# Nanobody variants against a DUF3795 domain-containing protein

Target sequence: MSIKEIGCCGAYCKTCKPFNTGNCKGCKPGYDTGERDLSKARCKIKVCCIEKGCDSCADCPEIKNCSVLSEFYGKNGYKYGKYRQATEFIRQKGYDEFLKIADNWTNAYGKYK

Starting nanobody (both chains numbered sequentially): EVQLVESGGRLVRTGGSLRLSCAASGFTLSDYHMGWFRQAPGKEREVVAAILKRGNYTWHADFVKGRFTISRDNAKNTVYLQMNSLKPEDTAVYYCAASKVGNFEENVNYWGQGTQVTVSS

This is the structural model for those sequences.
């Protein structure tokens, strides 16, 4: 179980099909080693999160006032609400409790009971 | 075993300066986000400042911005709070905190014992 497998926005890469089939490089892999260039990343959430040294947006002291994240979670689509739910869970219960639950998922998101 | 020990709190006059220290033992600072909280008499504990575990980002509450500065010295395993232009309303017990989640409002793993800061008129 690893915090590095949690996407900055709350998506869980370990159980994400595109990540596990090689169709996605994941949110965080390669940036700490220099294999990927953060200046070329298109995801504003990822760039901000990694530059601040956060493991996810759950770590950000400014999260309540972050328009970028709130706009992302407000997008039309079921997954965005699930990503918000993951971030809120981590803020309340911590990474260890999140990982115990998320390891049982079959997608980048899932149920919390 | 993890311990956080604050020091440096004392009585100072309005406009004065003070530096608080928080010595960590039982863990490496780079593994945790660190923060300072304060609790004034009759008020709820509130976050004052935070420094993320990799040292790339510091945050300060609006009521102390420009006056207080959080910093860390990883070689000494110590976090600091430099407090300048102190006001009577800064009077509080100041606590050091460590958390694996950098947003301290809902999740803190370890607390220090607190150090009293009193600012006189």
């Amino acid at each position: 179980m690893s915090i590095k497998e949690i996407g900055c926005c709350g998506a869980y890469c370990k159980t994400c099909k595109p990540f596990n089939t090689g169709n996605c490089k994941g949110c965080k892999p390669g940036y700490d080693t220099g294999e990927r260039d953060l200046s070329k990343a298109r995801c504003k959430i990822k760039v901000c999160c990694i530059e601040k040294g956060c493991d996810s947006c759950a770590d950000c002291p400014e999260i309540k006032n972050c328009s970028v994240l709130s706009e992302f979670y407000g997008k039309n689509g079921y997954k965005y609400g699930k990503y918000r739910q993951a971030t809120e869970f981590i803020r309340q219960k911590g990474y260890d409790e999140f990982l115990k639950i998320a390891d049982n998922w079959t997608n980048a998101y899932g149920k919390y009971k | 075993e993890v311990q956080l020990v604050e020091s440096g709190g004392r009585l100072v006059r309005t406009g004065g300066s003070l530096r608080l220290s928080c010595a960590a033992s039982g863990f490496t600072l780079s593994d945790y986000h660190m923060g300072w909280f304060r609790q004034a008499p009759g008020k709820e504990r509130e976050v004052v400042a935070a420094i993320l575990k990799r040292g790339n980002y510091t945050w300060h509450a609006d009521f102390v911005k420009g006056r207080f500065t959080i910093s860390r010295d990883n070689a000494k395993n110590t976090v600091y709070l430099q407090m300048n232009s102190l006001k009577p309303e800064d009077t509080a017990v100041y606590y050091c905190a460590a958390s694996k989640v950098g947003n301290f409002e809902e999740n803190v793993n370890y607390w220090g014992q607190g150090t009293q800061v009193t600012v006189s008129s």

All structures and binding changes here are computed predictions, not experimental observations.

## Tyrosine 57 to lysine, glutamate 105 to tyrosine

Does this pair of binder swaps improve complementarity with the target?

Prediction: No, binding worsens sharply.

In the starting binder, Tyr57 rests against target Lys52 and Pro61 and hydrogen-bonds to Glu62, while binder Glu105 forms a salt bridge with target Lys64. The variant cannot be placed reliably, and neither swap can be blamed alone. The starting sequence remains the working design.

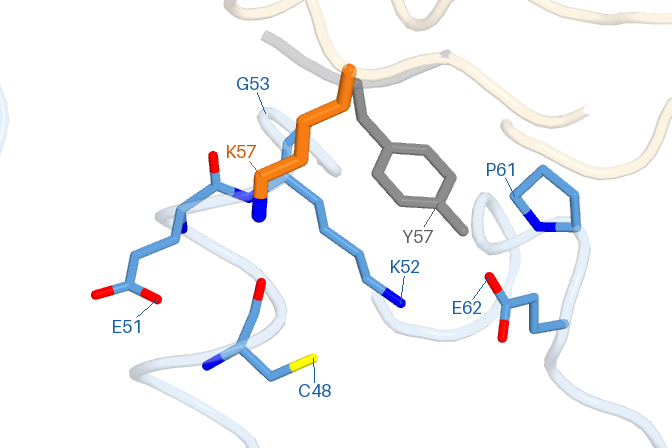
Tyrosine 57 to lysine, overlaid on the earlier pose near target Lys52, Pro61 and Glu62, with the old side chain gray, the new orange and the target blue. Each close-up shows one of several predicted models, with close polar atoms joined by dashes; the text goes by what most predictions agree on, which may be fewer bonds.

## Lysine 100 to arginine, asparagine 103 to aspartate

Is this variant expected to keep, gain or lose binding?

Prediction: Likely to lose a great deal.

Binder Lys100 only grazes target Asp59 and Tyr95, whereas binder Asn103 hydrogen-bonds to the backbone of target Asp59 and Cys60. An aspartate might be repelled by Asp59, but with paired swaps and no dependable structure, that is conjecture. Both are dropped.

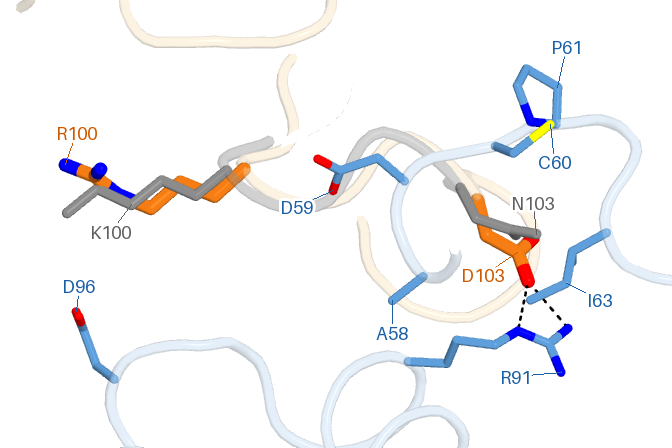
Lysine 100 to arginine and asparagine 103 to aspartate, near target Asp59 and Cys60.

## Glutamate 106 to alanine

Is alanine here likely to harm binding?

Prediction: No, likely neutral.

Binder Glu106 lies against target Gln92, while alanine hardly reaches Gln92 or Arg91. Elsewhere, binder Asn103 gains contact with target Arg91, and binder Gly102 loses its hydrogen bond to target Asp59. The glutamate appears dispensable, but the swap is not kept.

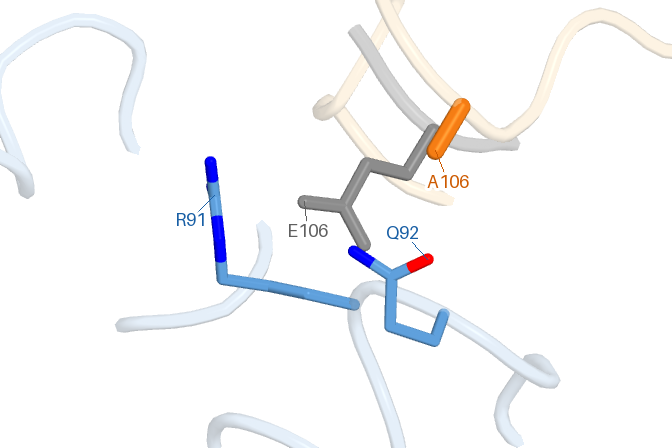
Glutamate 106 to alanine, beside target Arg91 and Gln92.

## Glutamate 106 to tyrosine

Does tyrosine at the same position improve the fit?

Prediction: Yes, binding improves.

Tyrosine lies against target Arg91 as well as Gln92. Its broad ring probably covers these long side chains better than glutamate or alanine can. In the binder, Asn107 also gains a hydrogen bond to the target's Arg91 backbone and Asn103 settles against target Asp59, though Arg54 loses its bond to target Gly53. Tyr106 joins the working design.

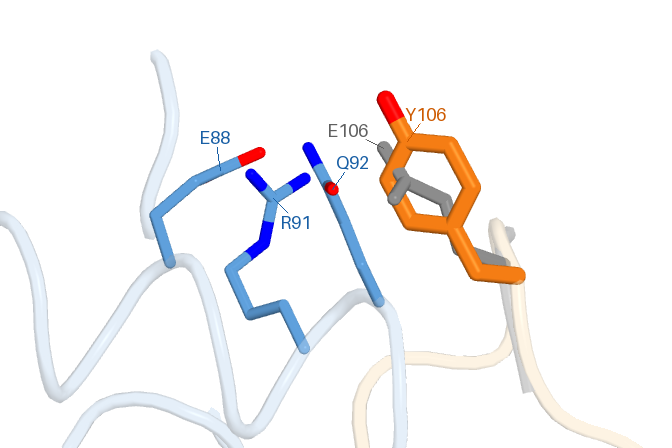
Glutamate 106 to tyrosine, with target Glu88, Arg91 and Gln92.

## Tryptophan 59 to tyrosine

Should we expect this swap to keep, gain or lose binding?

Prediction: Likely to keep it.

Either ring sits against target Pro61 and Glu62, suggesting that the smaller aromatic face is enough. Binder Asn103 adds hydrogen bonds to target Ala58 and Arg91 without a net benefit. Trp59 stays.

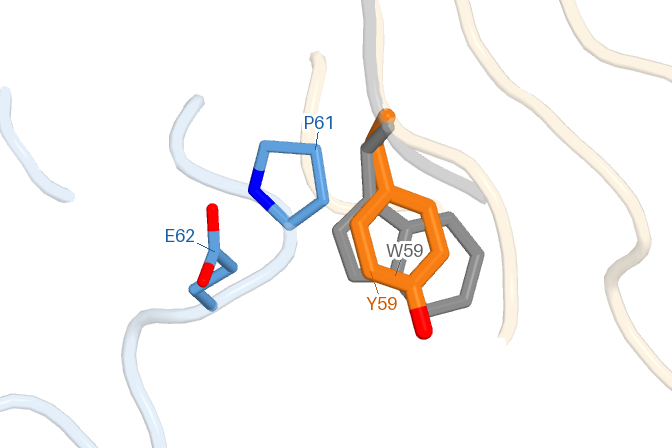
Tryptophan 59 to tyrosine, beside target Pro61 and Glu62.

## Glutamate 105 to arginine

Is this charge reversal likely to harm binding?

Prediction: Yes, likely very harmful.

In the working design, Glu105 forms salt bridges with target Lys64 and Arg91. Arginine would bring a positive charge to these positive partners, probably replacing attraction with repulsion, although no trustworthy pose is available to show it. Glu105 is retained.

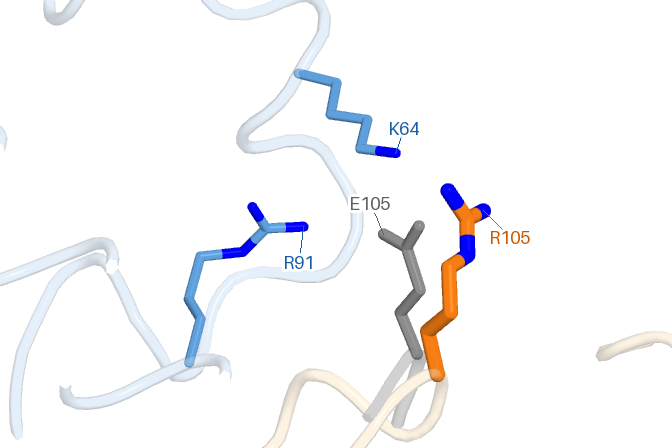
Glutamate 105 to arginine, with target Lys64 and Arg91.

## Arginine 54 to glycine

Does removing this side chain improve complementarity?

Prediction: No, binding is essentially unchanged.

Binder Arg54 leans on target Gly53, which the replacement glycine only brushes. Since the whole side chain can go at little cost, it seems to contribute little in this design. The swap is not carried forward.

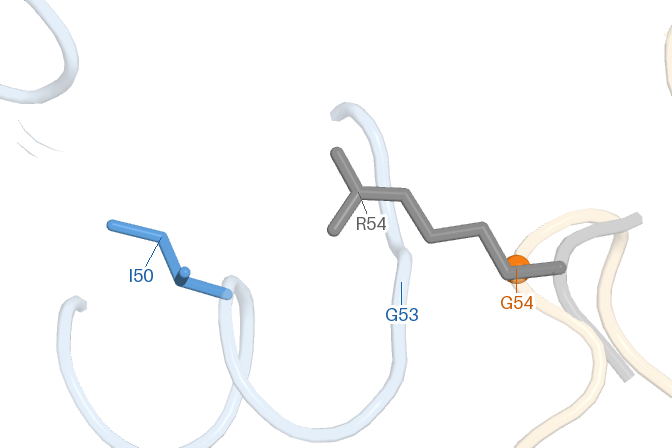
Arginine 54 to glycine, near target Ile50 and Gly53.

## Arginine 54 to serine, asparagine 56 to arginine

Is the variant with both swaps expected to keep, gain or lose binding?

Prediction: Likely to gain binding.

Binder Ser54 preserves the contact with target Gly53 and adds a hydrogen bond to the Lys52 backbone. Binder Asn56 bonds to the backbone of target Glu51, and the longer arginine reaches that of Ile50 too. Binder Asn103 trades packing against target Asp59 for a backbone bond with Ala58. Both new side chains plausibly suit this stretch of target backbone, so neither takes sole credit. Both enter the working design.

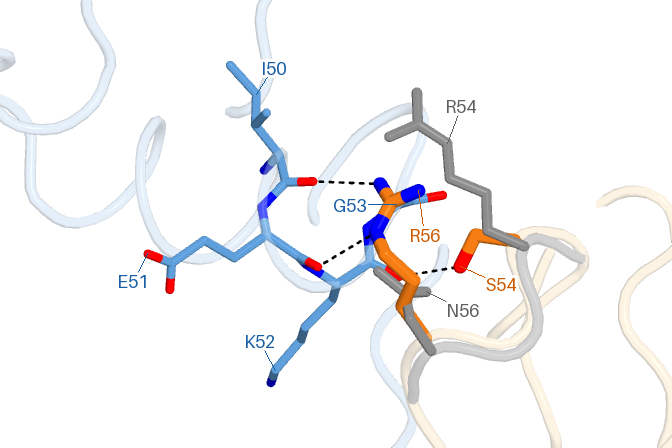
Arginine 54 to serine and asparagine 56 to arginine, along target Ile50 through Gly53.

## Asparagine 107 to glutamate

Is glutamate here likely to harm binding?

Prediction: Yes, likely harmful.

Binder Asn107 hydrogen-bonds to the backbone of target Arg91 and Gln92. Glutamate, which cannot donate to backbone carbonyls, merely skims Gln92, and binder Asn103 loses its bond to target Ala58. The likely problem is that nothing replaces the lost contacts. The swap is dropped.

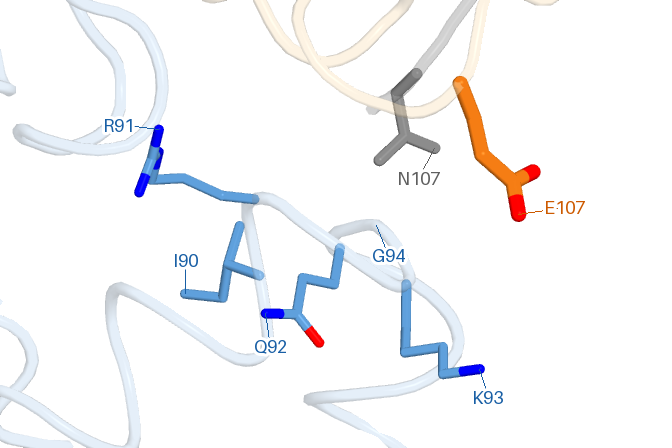
Asparagine 107 to glutamate, near target Arg91, Gln92 and Lys93.

## Valine 101 to glutamate

Does glutamate at position 101 improve the fit?

Prediction: No, binding becomes much worse.

Binder Val101 nestles against target Ala58 and Tyr95. Glutamate contacts target Gly94 and Tyr95 and bonds to the latter's backbone, but its charge lands near target Asp96. Binder Asn103 also loses its hydrogen bonds to the target backbone from Ala58 through Cys60. Repulsion and a disturbed binding loop probably outweigh the new bond. Val101 stays.

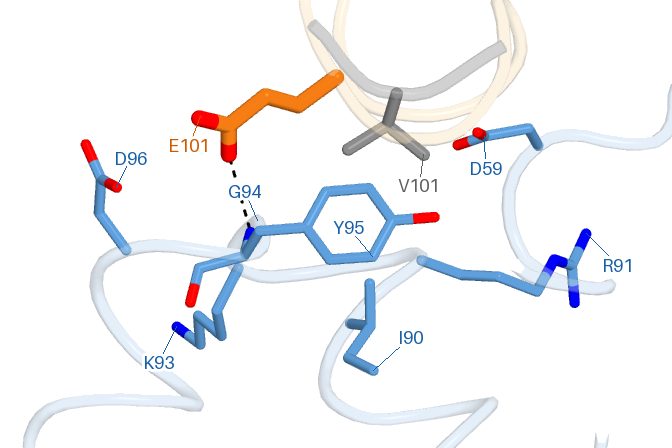
Valine 101 to glutamate, with target Gly94, Tyr95 and Asp96.

## Serine 54 to histidine

Should the histidine variant keep, gain or lose binding?

Prediction: Likely to lose binding.

Histidine still touches target Gly53 but lacks serine's bond to the Lys52 backbone. Binder Arg56 loses its bond to target Glu51, and binder Val101 and Asn103 lose contacts with target Ala58, though Asn103 gains packing against Asp59. Since both arginine and glycine are tolerated in an earlier setting, these lost contacts seem a better explanation than size alone. Ser54 remains.

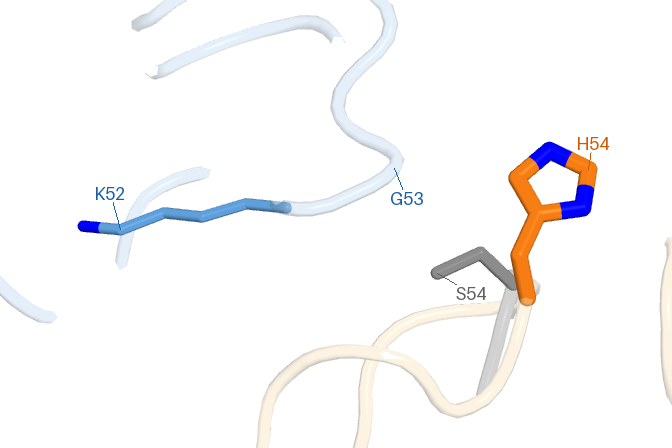
Serine 54 to histidine, beside target Lys52 and Gly53.

## Asparagine 107 to isoleucine

Is isoleucine here likely to harm binding?

Prediction: No, likely beneficial.

The binder gives up asparagine's hydrogen bonds to the backbone of target Arg91 and Gln92, and instead packs against Gln92 and Lys93. Both of these have carbon-rich stems behind their polar tips, which may suit a hydrophobic neighbor. Unlike glutamate, isoleucine thus offers something in exchange for the lost bonds. Ile107 joins the working design.

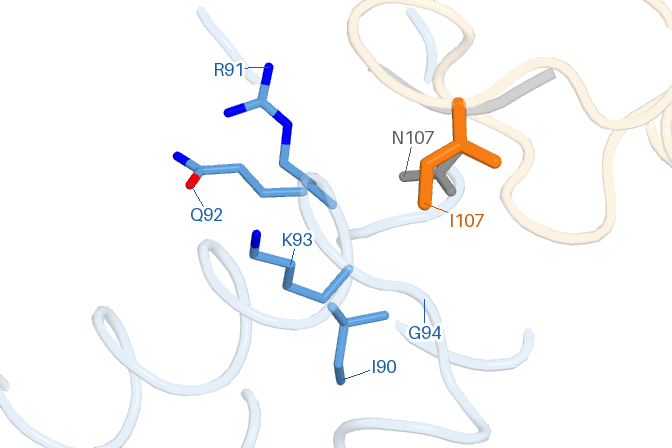
Asparagine 107 to isoleucine, near target Arg91, Gln92 and Lys93.

## Alanine 50 to tyrosine

Does a ring at position 50 improve complementarity?

Prediction: No, binding worsens.

Binder Ala50 scarcely reaches target Pro61. In the variant, both Tyr50 and binder Leu52 press against that proline, while binder Asn103 loses its backbone bond with target Ala58. The added bulk may shift the fit, but the contacts do not clearly explain the loss. Ala50 stays.

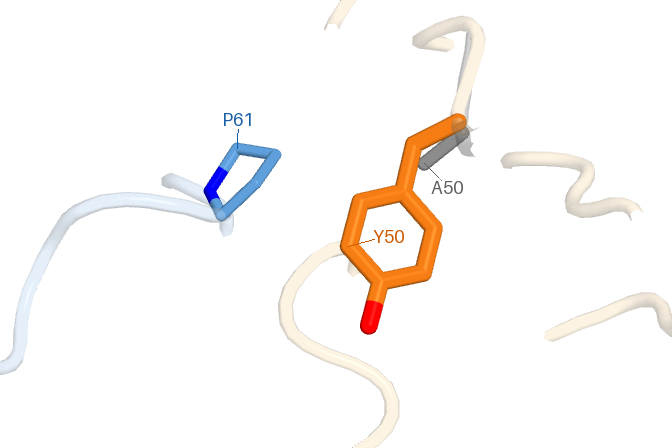
Alanine 50 to tyrosine, beside target Pro61.

## Asparagine 103 to serine

Is the serine variant expected to keep, gain or lose binding?

Prediction: Likely to keep it.

Both residues make backbone-to-backbone hydrogen bonds with target Ala58 and Asp59. Serine exchanges asparagine's side-chain bonds to target Cys60 and Arg91 for a bond to the Ala58 backbone, and binder Leu52 gains contact with target Pro61. The preserved backbone pairing may be what matters most. The working design retains Asn103.

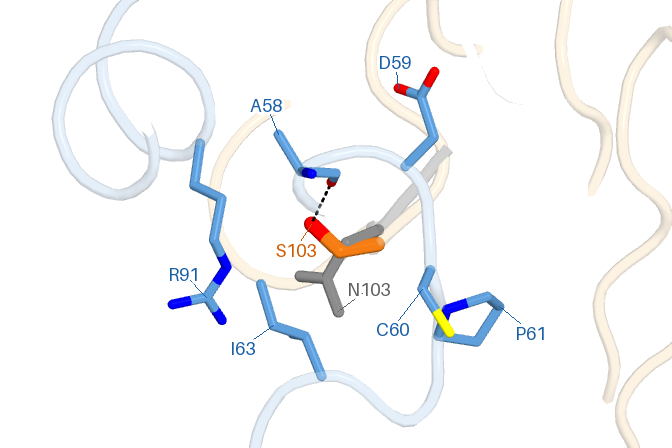
Asparagine 103 to serine, with target Ala58, Asp59, Cys60 and Arg91.

## Histidine 33 to proline, tyrosine 57 to arginine

Are these swaps together likely to harm binding?

Prediction: Yes, likely very harmful.

Binder His33 rests on target Asp59, and binder Tyr57 on target Lys52 and Pro61. Proline could distort its loop, and arginine could be repelled by Lys52. The variant's position on the target is too uncertain to check either idea, and neither swap is tested alone. Both are dropped.

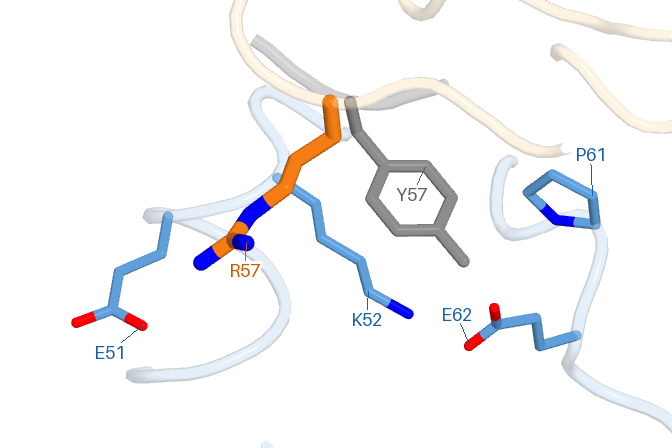
Tyrosine 57 to arginine, near target Lys52, Pro61 and Glu62.

## Glycine 102 to asparagine, glutamate 105 to tyrosine

Does this combination improve the fit?

Prediction: No, binding worsens greatly.

The backbone of binder Gly102 hydrogen-bonds to target Asp59, and binder Glu105 pairs with target Lys64 and Arg91. No reliable complex emerges for the variant. Tyrosine cannot form those salt bridges, and asparagine may crowd the loop, but their effects cannot be separated. The working design is unchanged.

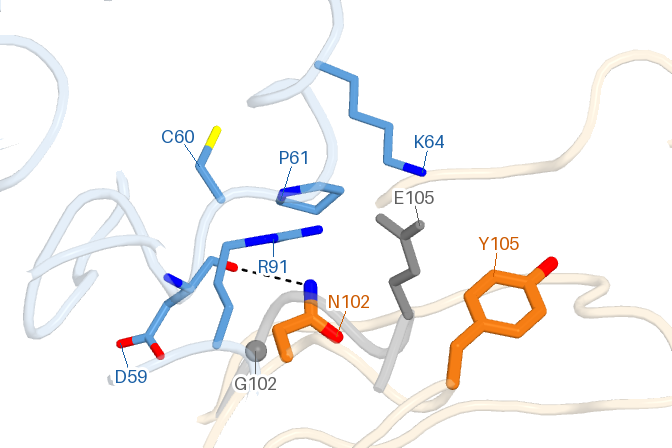
Glycine 102 to asparagine and glutamate 105 to tyrosine, with target Asp59, Lys64 and Arg91.

## The best design and what the target favors

The best design combines arginine 54 to serine, asparagine 56 to arginine, glutamate 106 to tyrosine and asparagine 107 to isoleucine. Its predicted binding is far better than that of the start, and its interface is modelled with confidence.

Final sequence: EVQLVESGGRLVRTGGSLRLSCAASGFTLSDYHMGWFRQAPGKEREVVAAILKSGRYTWHADFVKGRFTISRDNAKNTVYLQMNSLKPEDTAVYYCAASKVGNFEYIVNYWGQGTQVTVSS

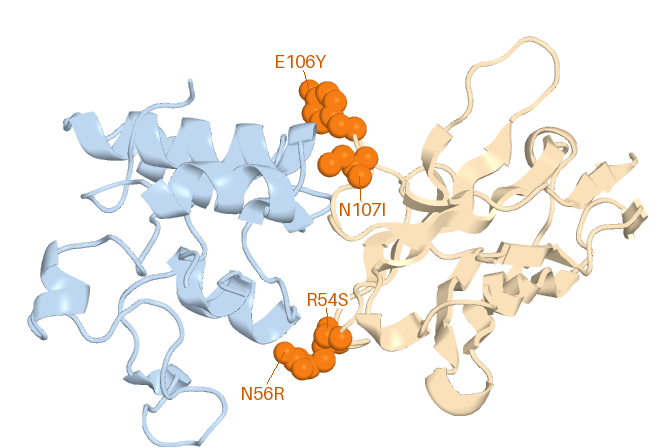
The whole final complex, with the target pale blue, the binder pale orange and side chains that differ from the start as orange spheres.

In the binder's third binding loop, CDR3, the predictions favor an acidic residue at 105 facing target Lys64 and Arg91. Beside it, they favor an aromatic ring at 106 and a hydrophobic side chain at 107, together covering target Arg91 through Lys93. A compact nonpolar residue at binder position 101 suits target Tyr95. Binder Gly102 and a small neutral polar residue at 103, asparagine or serine, support backbone hydrogen bonds around target Asp59.

In CDR2, the predictions favor Ser54 together with Arg56, bonding to the target backbone from Ile50 through Lys52. Aromatic rings at binder positions 57 and 59 cover target Pro61, with either tryptophan or tyrosine serving at 59. Binder Lys53 pairs with target Asp55, binder Leu52 touches target Lys52, and His33 in CDR1 touches target Asp59, though no variant isolates their contributions.

The predictions argue against a positive charge at binder position 105, glutamate at 101 or 107, histidine at 54 and tyrosine at 50. Less certainly, because the evidence comes from paired swaps, they also disfavor a positive charge at 57, aspartate at 103 and tyrosine at 105.